Client: The target is a DUF4325 domain-containing protein from the Bacteroidota/Chlorobiota group.

Target sequence: MIQDGIIYLKLSKEFSITPGPRKKEEGKFSGELFLNSLLIPKFQQALKENNKLVVDLDGSAGYASSFLDEAFRGLSSKFGKDIVLKNLEIITNEEPYLYEEIISYIKESSYEFA

Starting nanobody sequence: EVQLVESGGGVVQPGGSLRLSCAASGFTSPPYVMYWYRQAAGIERELIASILLDGIAFYVDSVKGRFTISRDNSENTMYLQMNSLRAEDTGLYYCAALHDEREDGLIRSDLYWGQGTLVTVSS

Modelled complex:
Amino acid sequence: MIQDGIIYLKLSKEFSITPGPRKKEEGKFSGELFLNSLLIPKFQQALKENNKLVVDLDGSAGYASSFLDEAFRGLSSKFGKDIVLKNLEIITNEEPYLYEEIISYIKESSYEFA
Amino acid sequence: EVQLVESGGGVVQPGGSLRLSCAASGFTSPPYVMYWYRQAAGIERELIASILLDGIAFYVDSVKGRFTISRDNSENTMYLQMNSLRAEDTGLYYCAALHDEREDGLIRSDLYWGQGTLVTVSS
Repeated sequence: MIQDGIIYLKLSKEFSITPGPRKKEEGKFSGELFLNSLLIPKFQQALKENNKLVVDLDGSAGYASSFLDEAFRGLSSKFGKDIVLKNLEIITNEEPYLYEEIISYIKESSYEFA
Repeated sequence: EVQLVESGGGVVQPGGSLRLSCAASGFTSPPYVMYWYRQAAGIERELIASILLDGIAFYVDSVKGRFTISRDNSENTMYLQMNSLRAEDTGLYYCAALHDEREDGLIRSDLYWGQGTLVTVSS
């Protein structure tokens, strides 16, 4: 079952080269904005189309831990950690240590729905 | 050519209502997600609501309960019903949508914007 039409999100091109803080009140290109305007919609699209979402984090100037926490813990809280871990892939070749950090945020979330 | 055209802006008194429309054209398929942003004078454009192809909506706290986003996929049109309007709702309202393109076996998206429609809430 080779999937065609994998949903691809390159954060540096589709959102910002300079992602910002956790909340929109704190500054531009926040984790909250990324989560609600791109990450959730693209993840829902991937689930509905029975495809994975690939989030490519390369090409950006760097990520605050609070940005990544807001985005990926938020995604996991909405969809559940098992669903997110199964259907999300992360590309972080420039900063390989971010992979385990992001996975920790996904696993530490509280699921909002039964 | 992908185009988004807003309409329905105008001048209303506080507590009044307006309904904005956004007509989308040139998309090969209906956009999976469409957005309303607004921009008040001296402030950067901010997301206020979004709606997915299946009708699932998101609202920021400042408009939740007062604004209702909807879409008609057969006419490729999105709406924003704005009720209980306040002075702080004054601004230029933009429609936005993601246009999906298949490239290298992947689906990638570009964000397109309308020109904006002005909403003025004043006594």

Consultant: Every structure here is a computed model of target and binder, and every binding outcome is a prediction from those models, not a measurement.

Client: Numbering sequentially along each chain, what does D54→Q do in the binder's CDR2?

Consultant: It is predicted to weaken binding greatly. D54 forms a salt bridge with target K48, whereas the mutant has no reliable modeled placement. Glutamine is polar but neutral, so losing the charge pairing is a plausible cause. The starting design remains the parent, the one each mutant is built from and compared with.

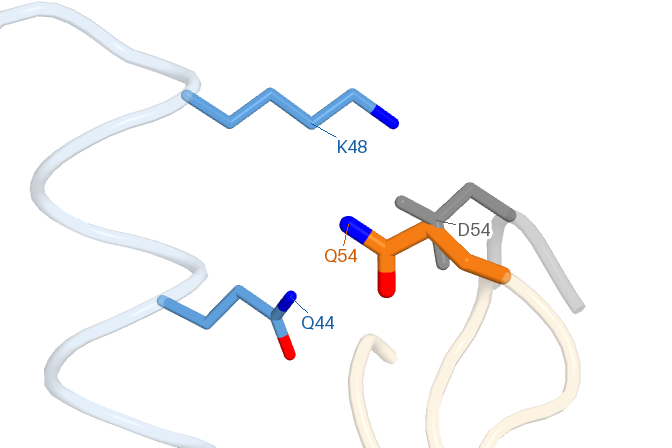
D54→Q beside target Q44 and K48, with the old side chain gray, the new one orange and target residues blue. These views use one predicted model apiece and draw its polar contacts as dashes; the discussion ignores those that don't recur across predictions.

Client: How about G105→A in the binder's CDR3?

Consultant: This mutant badly underperforms in silico. G105 only grazes target D4, G5 and I6, and alanine's contacts are uncertain. The loop may need glycine's backbone freedom, or lack room for even a methyl group.

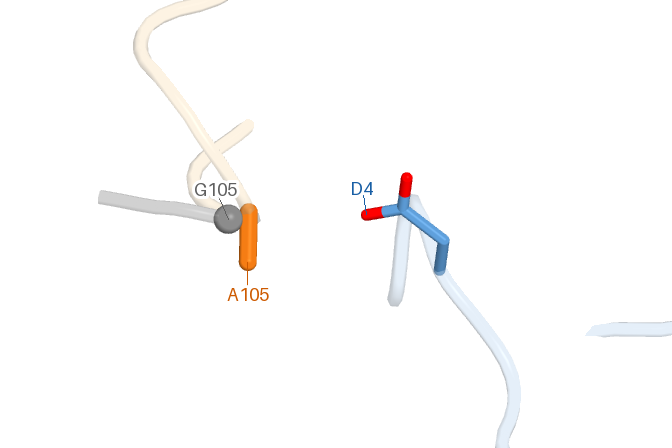
G105→A overlaid on the parent's pose, near target D4.

Client: And I107→T, further along that loop?

Consultant: Binding is predicted to weaken sharply. I107 rests against target G5 and I7, while its backbone hydrogen-bonds to the backbone of target I6 and Y8. The mutant cannot be placed with confidence. Threonine keeps the branched shape but brings a hydroxyl, which probably suits the nonpolar I7 poorly.

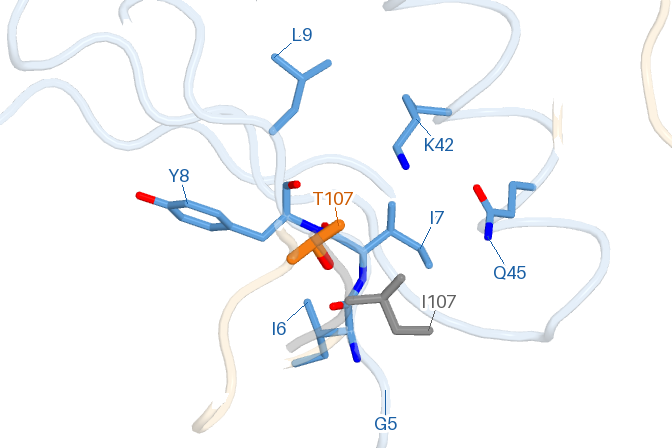
I107→T on the parent's pose, with target residues including G5, I6, I7 and Y8.

Client: What about I107→V?

Consultant: It outperforms the parent in silico and takes its place. Valine gives up the packing on target G5 but keeps I7 and the backbone bonds to I6 and Y8. Elsewhere, binder R102 and D110 gain salt bridges to target E49 and K13, respectively, while binder D100 loses its bridge to target K42 and binder L106 leaves target Y8. A smaller, still nonpolar side chain may let the loop settle differently.

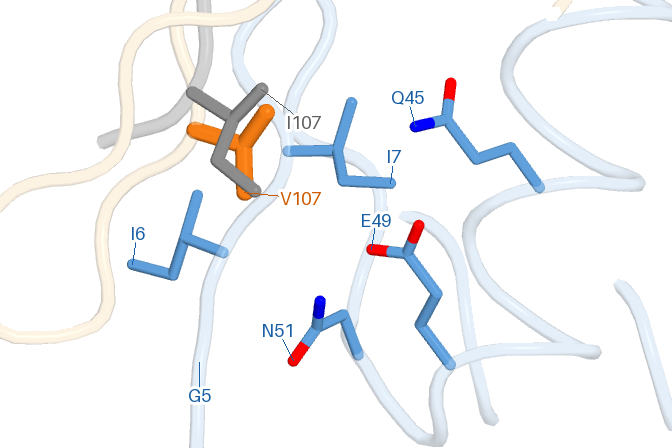
I107→V amid target G5, I6, I7, Q45, E49 and N51.

Client: With V107 in place, what does R102→E do in CDR3?

Consultant: A large loss of binding is predicted. R102 pairs with target E49 in the parent, and the mutant has no dependable binding geometry. Reversing the charge would put an acid opposite an acid, likely turning attraction into repulsion.

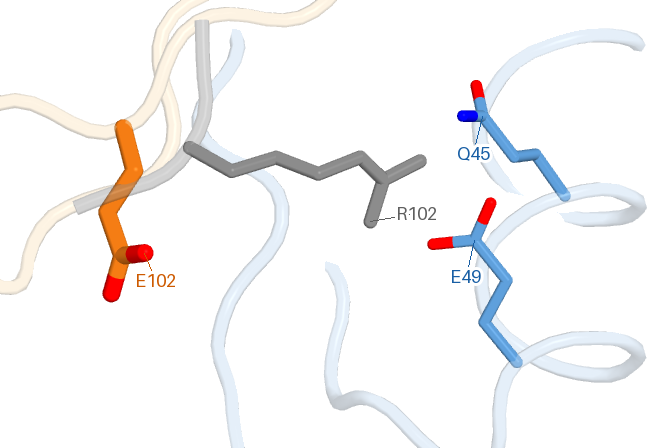
R102→E superimposed on the parent's pose, beside target Q45 and E49.

Client: How does L98→I, near the start of the binder's CDR3, fare?

Consultant: It underperforms in silico by a wide margin. L98 makes only glancing contact with target L38 and K42, and the model leaves the mutant's position unsettled. Those light contacts don't explain so large an effect.

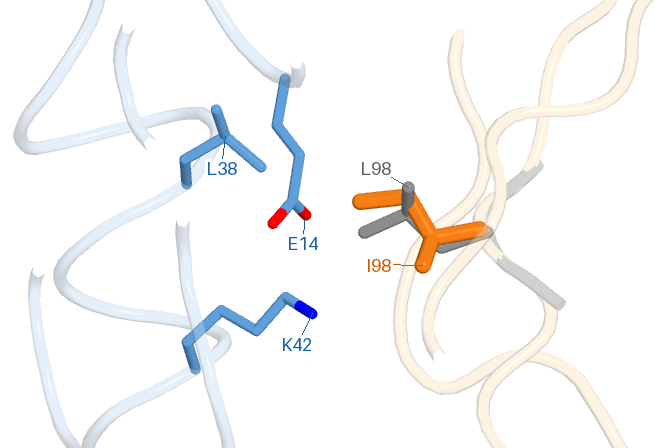
L98→I on the parent's pose, with target E14, L38 and K42.

Client: What happens with G105→T in the binder?

Consultant: The mutation is predicted to weaken binding severely. In this parent, G105 hydrogen-bonds to target I6, backbone to backbone; with threonine, no trustworthy arrangement emerges. Threonine has the backbone groups for that bond too, so, as with alanine, crowding or restricted backbone angles seem the likelier problem.

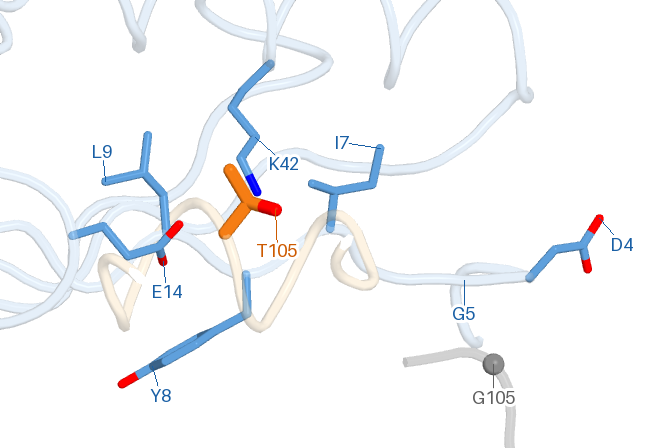
G105→T laid onto the parent's pose, near target residues including D4, G5, I7 and Y8.

Client: And V107→Y in the same loop?

Consultant: In silico, it falls far below the parent. V107 sits against target I7 and pairs its backbone with target I6 and Y8, while tyrosine's contacts cannot be assigned reliably. A bulky ring may not fit where the two backbones run so close.

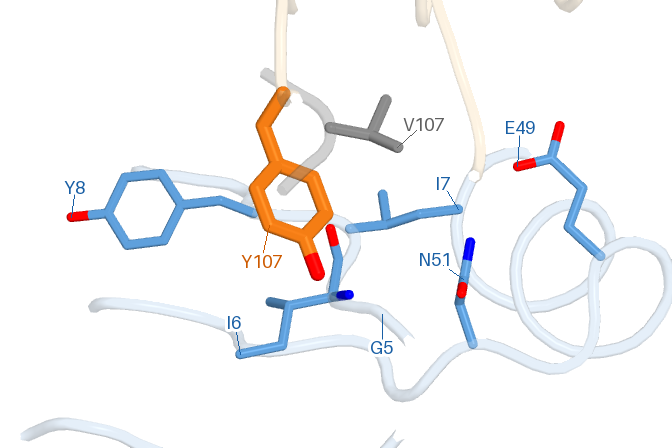
V107→Y on the parent's pose, among target G5, I6, I7, Y8, E49 and N51.

Client: What does D100→N do in the binder's CDR3?

Consultant: Predicted binding is much weaker. D100 hydrogen-bonds to target Q45 but lies near the like-charged target E49. Asparagine could in principle keep the bond and ease the repulsion, yet the mutant has no convincing modeled complex. The contacts leave this result unexplained.

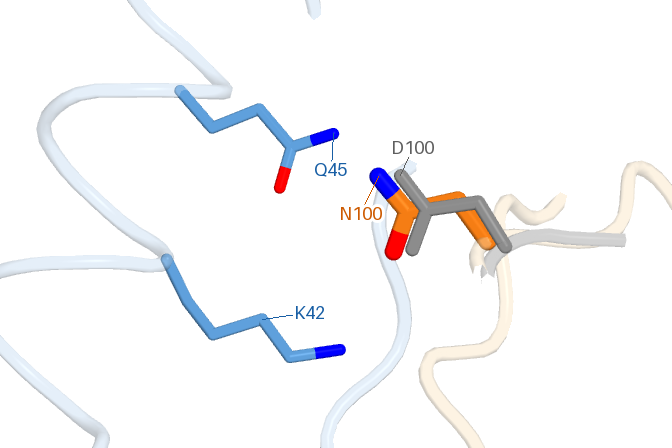
D100→N overlaid on the parent's pose, next to target K42 and Q45.

Client: Turning to the binder's CDR1, what about Y35→N?

Consultant: That mutant underperforms heavily in silico. Y35 lies against target S37 and hydrogen-bonds to its backbone. The mutant's placement is uncertain, but asparagine is probably too short to reproduce either interaction.

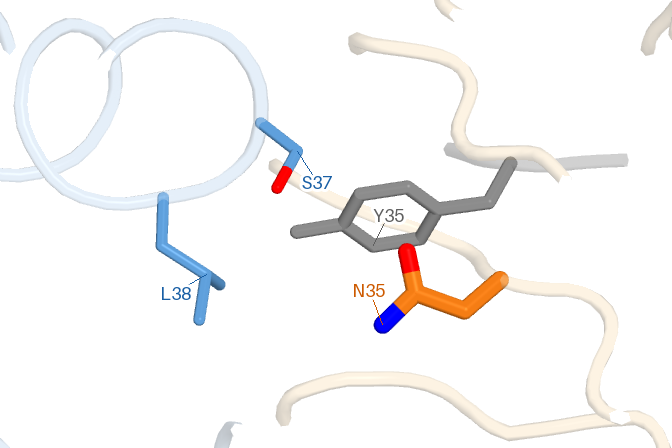
Y35→N beside target S37 and L38.

Client: And Y35→F?

Consultant: It too is predicted to weaken binding greatly, and its contacts are unresolved. Phenylalanine retains the ring and removes only the hydroxyl. That suggests the hydrogen bond to the backbone of target S37 matters, and that the ring alone is insufficient.

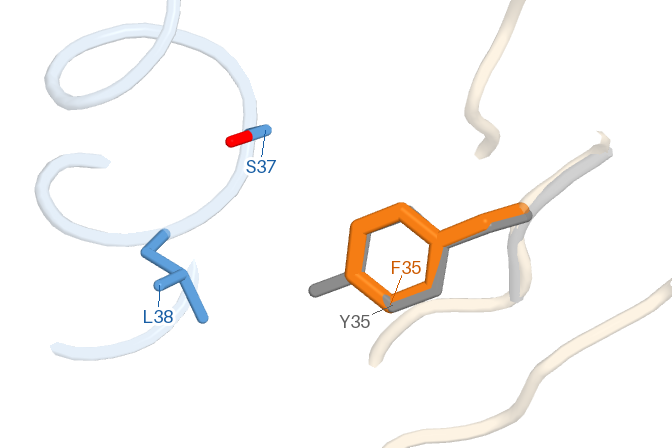
Y35→F on the parent's pose, with target S37 and L38.

Client: How does S50→Y in the binder's CDR2 compare?

Consultant: It drastically underperforms the parent in silico. S50 just brushes target N36, and the tyrosine mutant finds no well-defined position. Light contact need not mean spare room: a large ring might collide with the target or with neighboring binder residues.

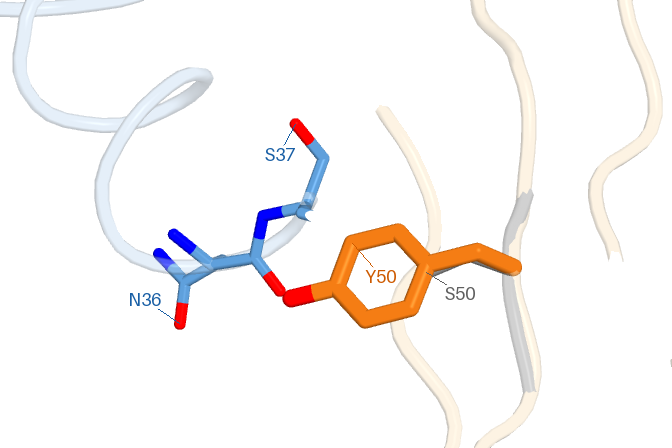
S50→Y superimposed on the parent's pose, near target N36 and S37.

Client: Back in CDR1, what does Y35→M give?

Consultant: Much weaker predicted binding, with no reliable picture of the new contacts. Methionine offers nonpolar bulk, but neither tyrosine's flat ring against target S37 nor its hydroxyl. Together with asparagine and phenylalanine, it points to a need for a hydrogen-bonding group held at tyrosine's reach.

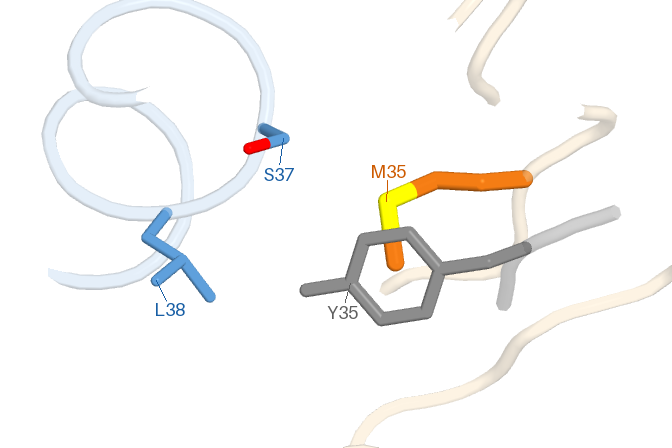
Y35→M next to target S37 and L38.

Client: What about V107→D in the binder's CDR3?

Consultant: Binding is expected to weaken steeply. Valine's packing on target I7 and backbone pairing with I6 and Y8 give way to an uncertain complex. Aspartate would likely pay heavily for shedding water here, consistent with the result for polar threonine.

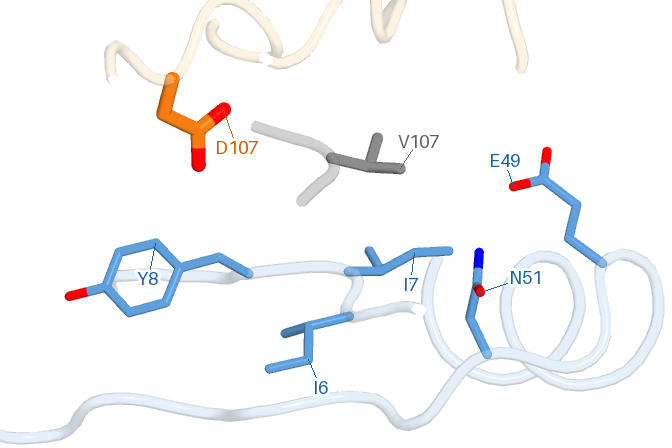
V107→D on the parent's pose, with target I6, I7, Y8, E49 and N51.

Client: And R102→G in that loop?

Consultant: The mutant trails the parent by a long way in silico. Glycine removes the side chain that bridges to target E49, and no dependable pose results. Since both removing and reversing the charge fare poorly, repulsion alone seems an incomplete explanation; arginine itself probably contributes.

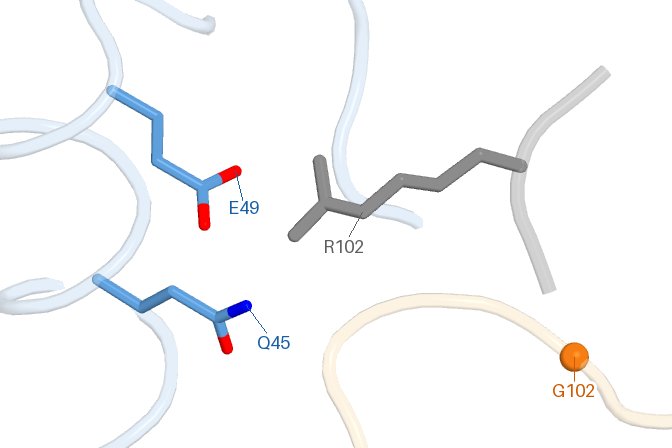
R102→G laid onto the parent's pose, beside target Q45 and E49.

Client: What comes of S109→R, also in CDR3?

Consultant: It is predicted to weaken binding substantially. S109 hydrogen-bonds to target K42, whereas arginine's partners remain undetermined. Replacing a small hydroxyl with a long, positive side chain beside that lysine could bring both crowding and repulsion.

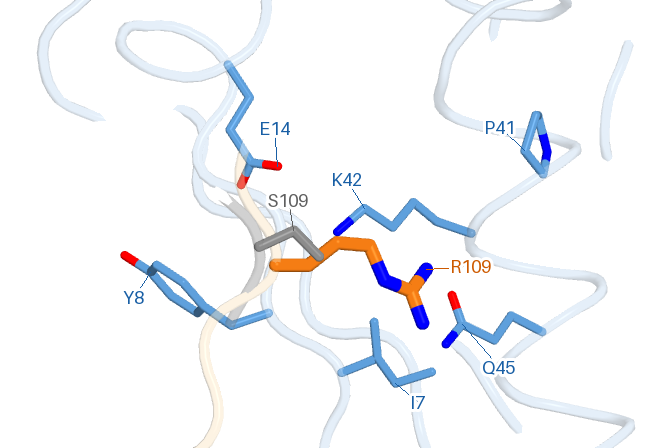
S109→R on the parent's pose, among target I7, Y8, E14, P41, K42 and Q45.

Client: How about L106→I in the same loop?

Consultant: This mutation is predicted to strengthen binding, and it joins V107 in the new parent. L106 leans on target I6, while isoleucine lies against target Y8. Packing also appears between binder E44 and target K28, binder L52 and target Q44, and binder V107 and target G5. Binder D61 loses its packing and salt bridge with target K24, but also its proximity to the like-charged target E25. Branching closer to the backbone may suit this extended stretch, though the gain could be spread across these shifts.

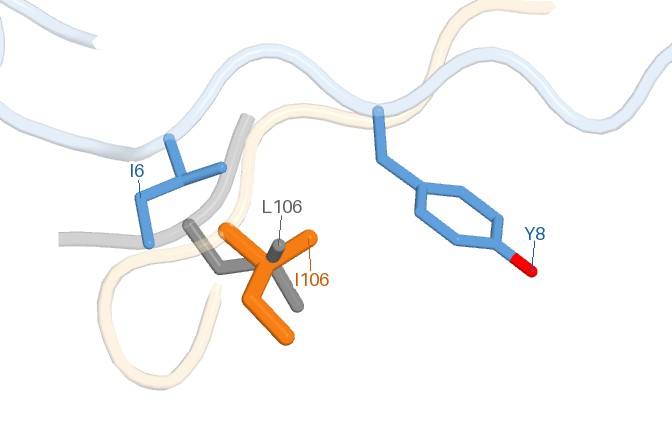
L106→I with target I6 and Y8.

Client: On that parent, what does L98→E do in CDR3?

Consultant: It underperforms severely in silico. L98 still only skims target L38 and K42, and the mutant cannot be positioned reliably, despite a lysine nearby for glutamate to pair with. Given the isoleucine result too, leucine's particular shape may support the loop, but the contacts don't establish that.

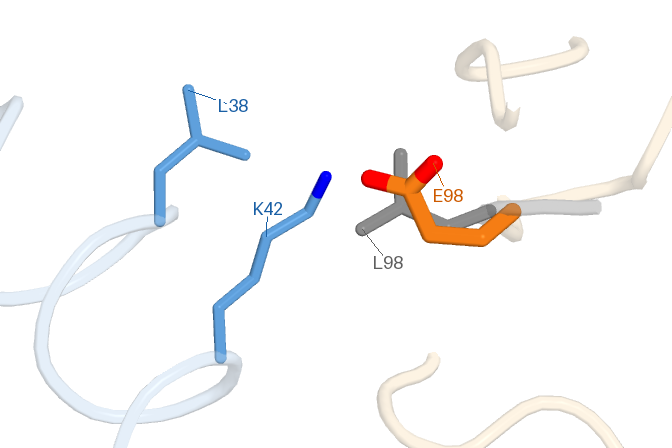
L98→E overlaid on the parent's pose, near target L38 and K42.

Client: And F58→I in the binder's CDR2?

Consultant: The prediction is far weaker binding. F58 presses against target N36, whereas isoleucine only grazes N36 and I40. Binder V107 also loses its packing on target I6. The broad aromatic face probably covers this patch in a way that a shorter, branched side chain cannot.

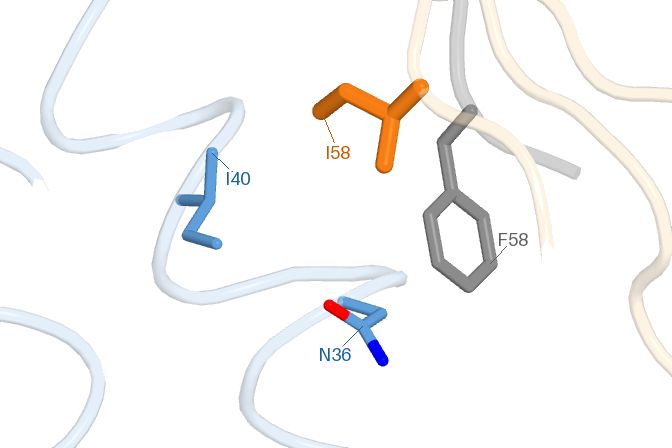
F58→I beside target N36 and I40.

Client: Which design ranks highest overall?

Consultant: The one carrying L106→I and I107→V. It far outperforms the starting design in silico, and its interface is modeled with confidence.

Final sequence: EVQLVESGGGVVQPGGSLRLSCAASGFTSPPYVMYWYRQAAGIERELIASILLDGIAFYVDSVKGRFTISRDNSENTMYLQMNSLRAEDTGLYYCAALHDEREDGIVRSDLYWGQGTLVTVSS

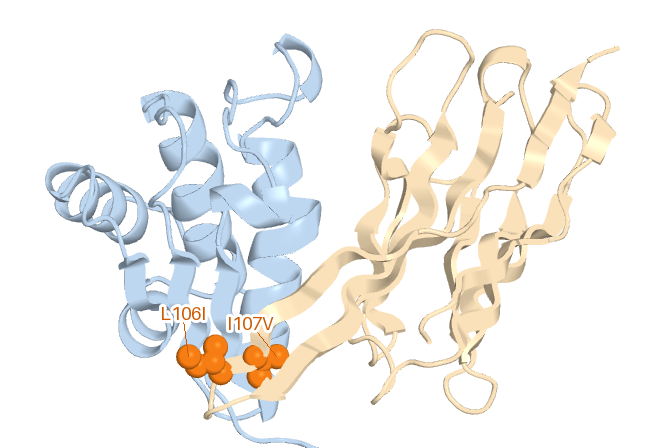
The whole final complex, with the target pale blue, the binder pale orange and the changed side chains, I106 and V107, as orange spheres.

Client: So what does this target want from a binder?

Consultant: The predictions favor a CDR3 that pairs its backbone with target I6 and Y8. On the binder, that means glycine at 105, isoleucine at 106 against target Y8, and a compact, nonpolar valine at 107 against target G5, I6 and I7. Polar contacts surround this stretch: binder R102 with target E49, binder D100 with target Q45, and a small binder S109 with target K42. Binder D110 also bridges to target K13, though no mutant tests it.

Outside CDR3, they favor aromatic binder residues along the target's helix: Y35 with its hydroxyl for the backbone of S37, and F58 against N36. Binder D54 and L98 are also best kept, although neither makes a prominent contact in the final model.

They disfavor adding a side chain at binder position 105, polarity or a large ring at 107, bulk at 50 or 109, and loss of the charges at 54, 100 and 102. Even residues with little target contact can be costly to change in these models.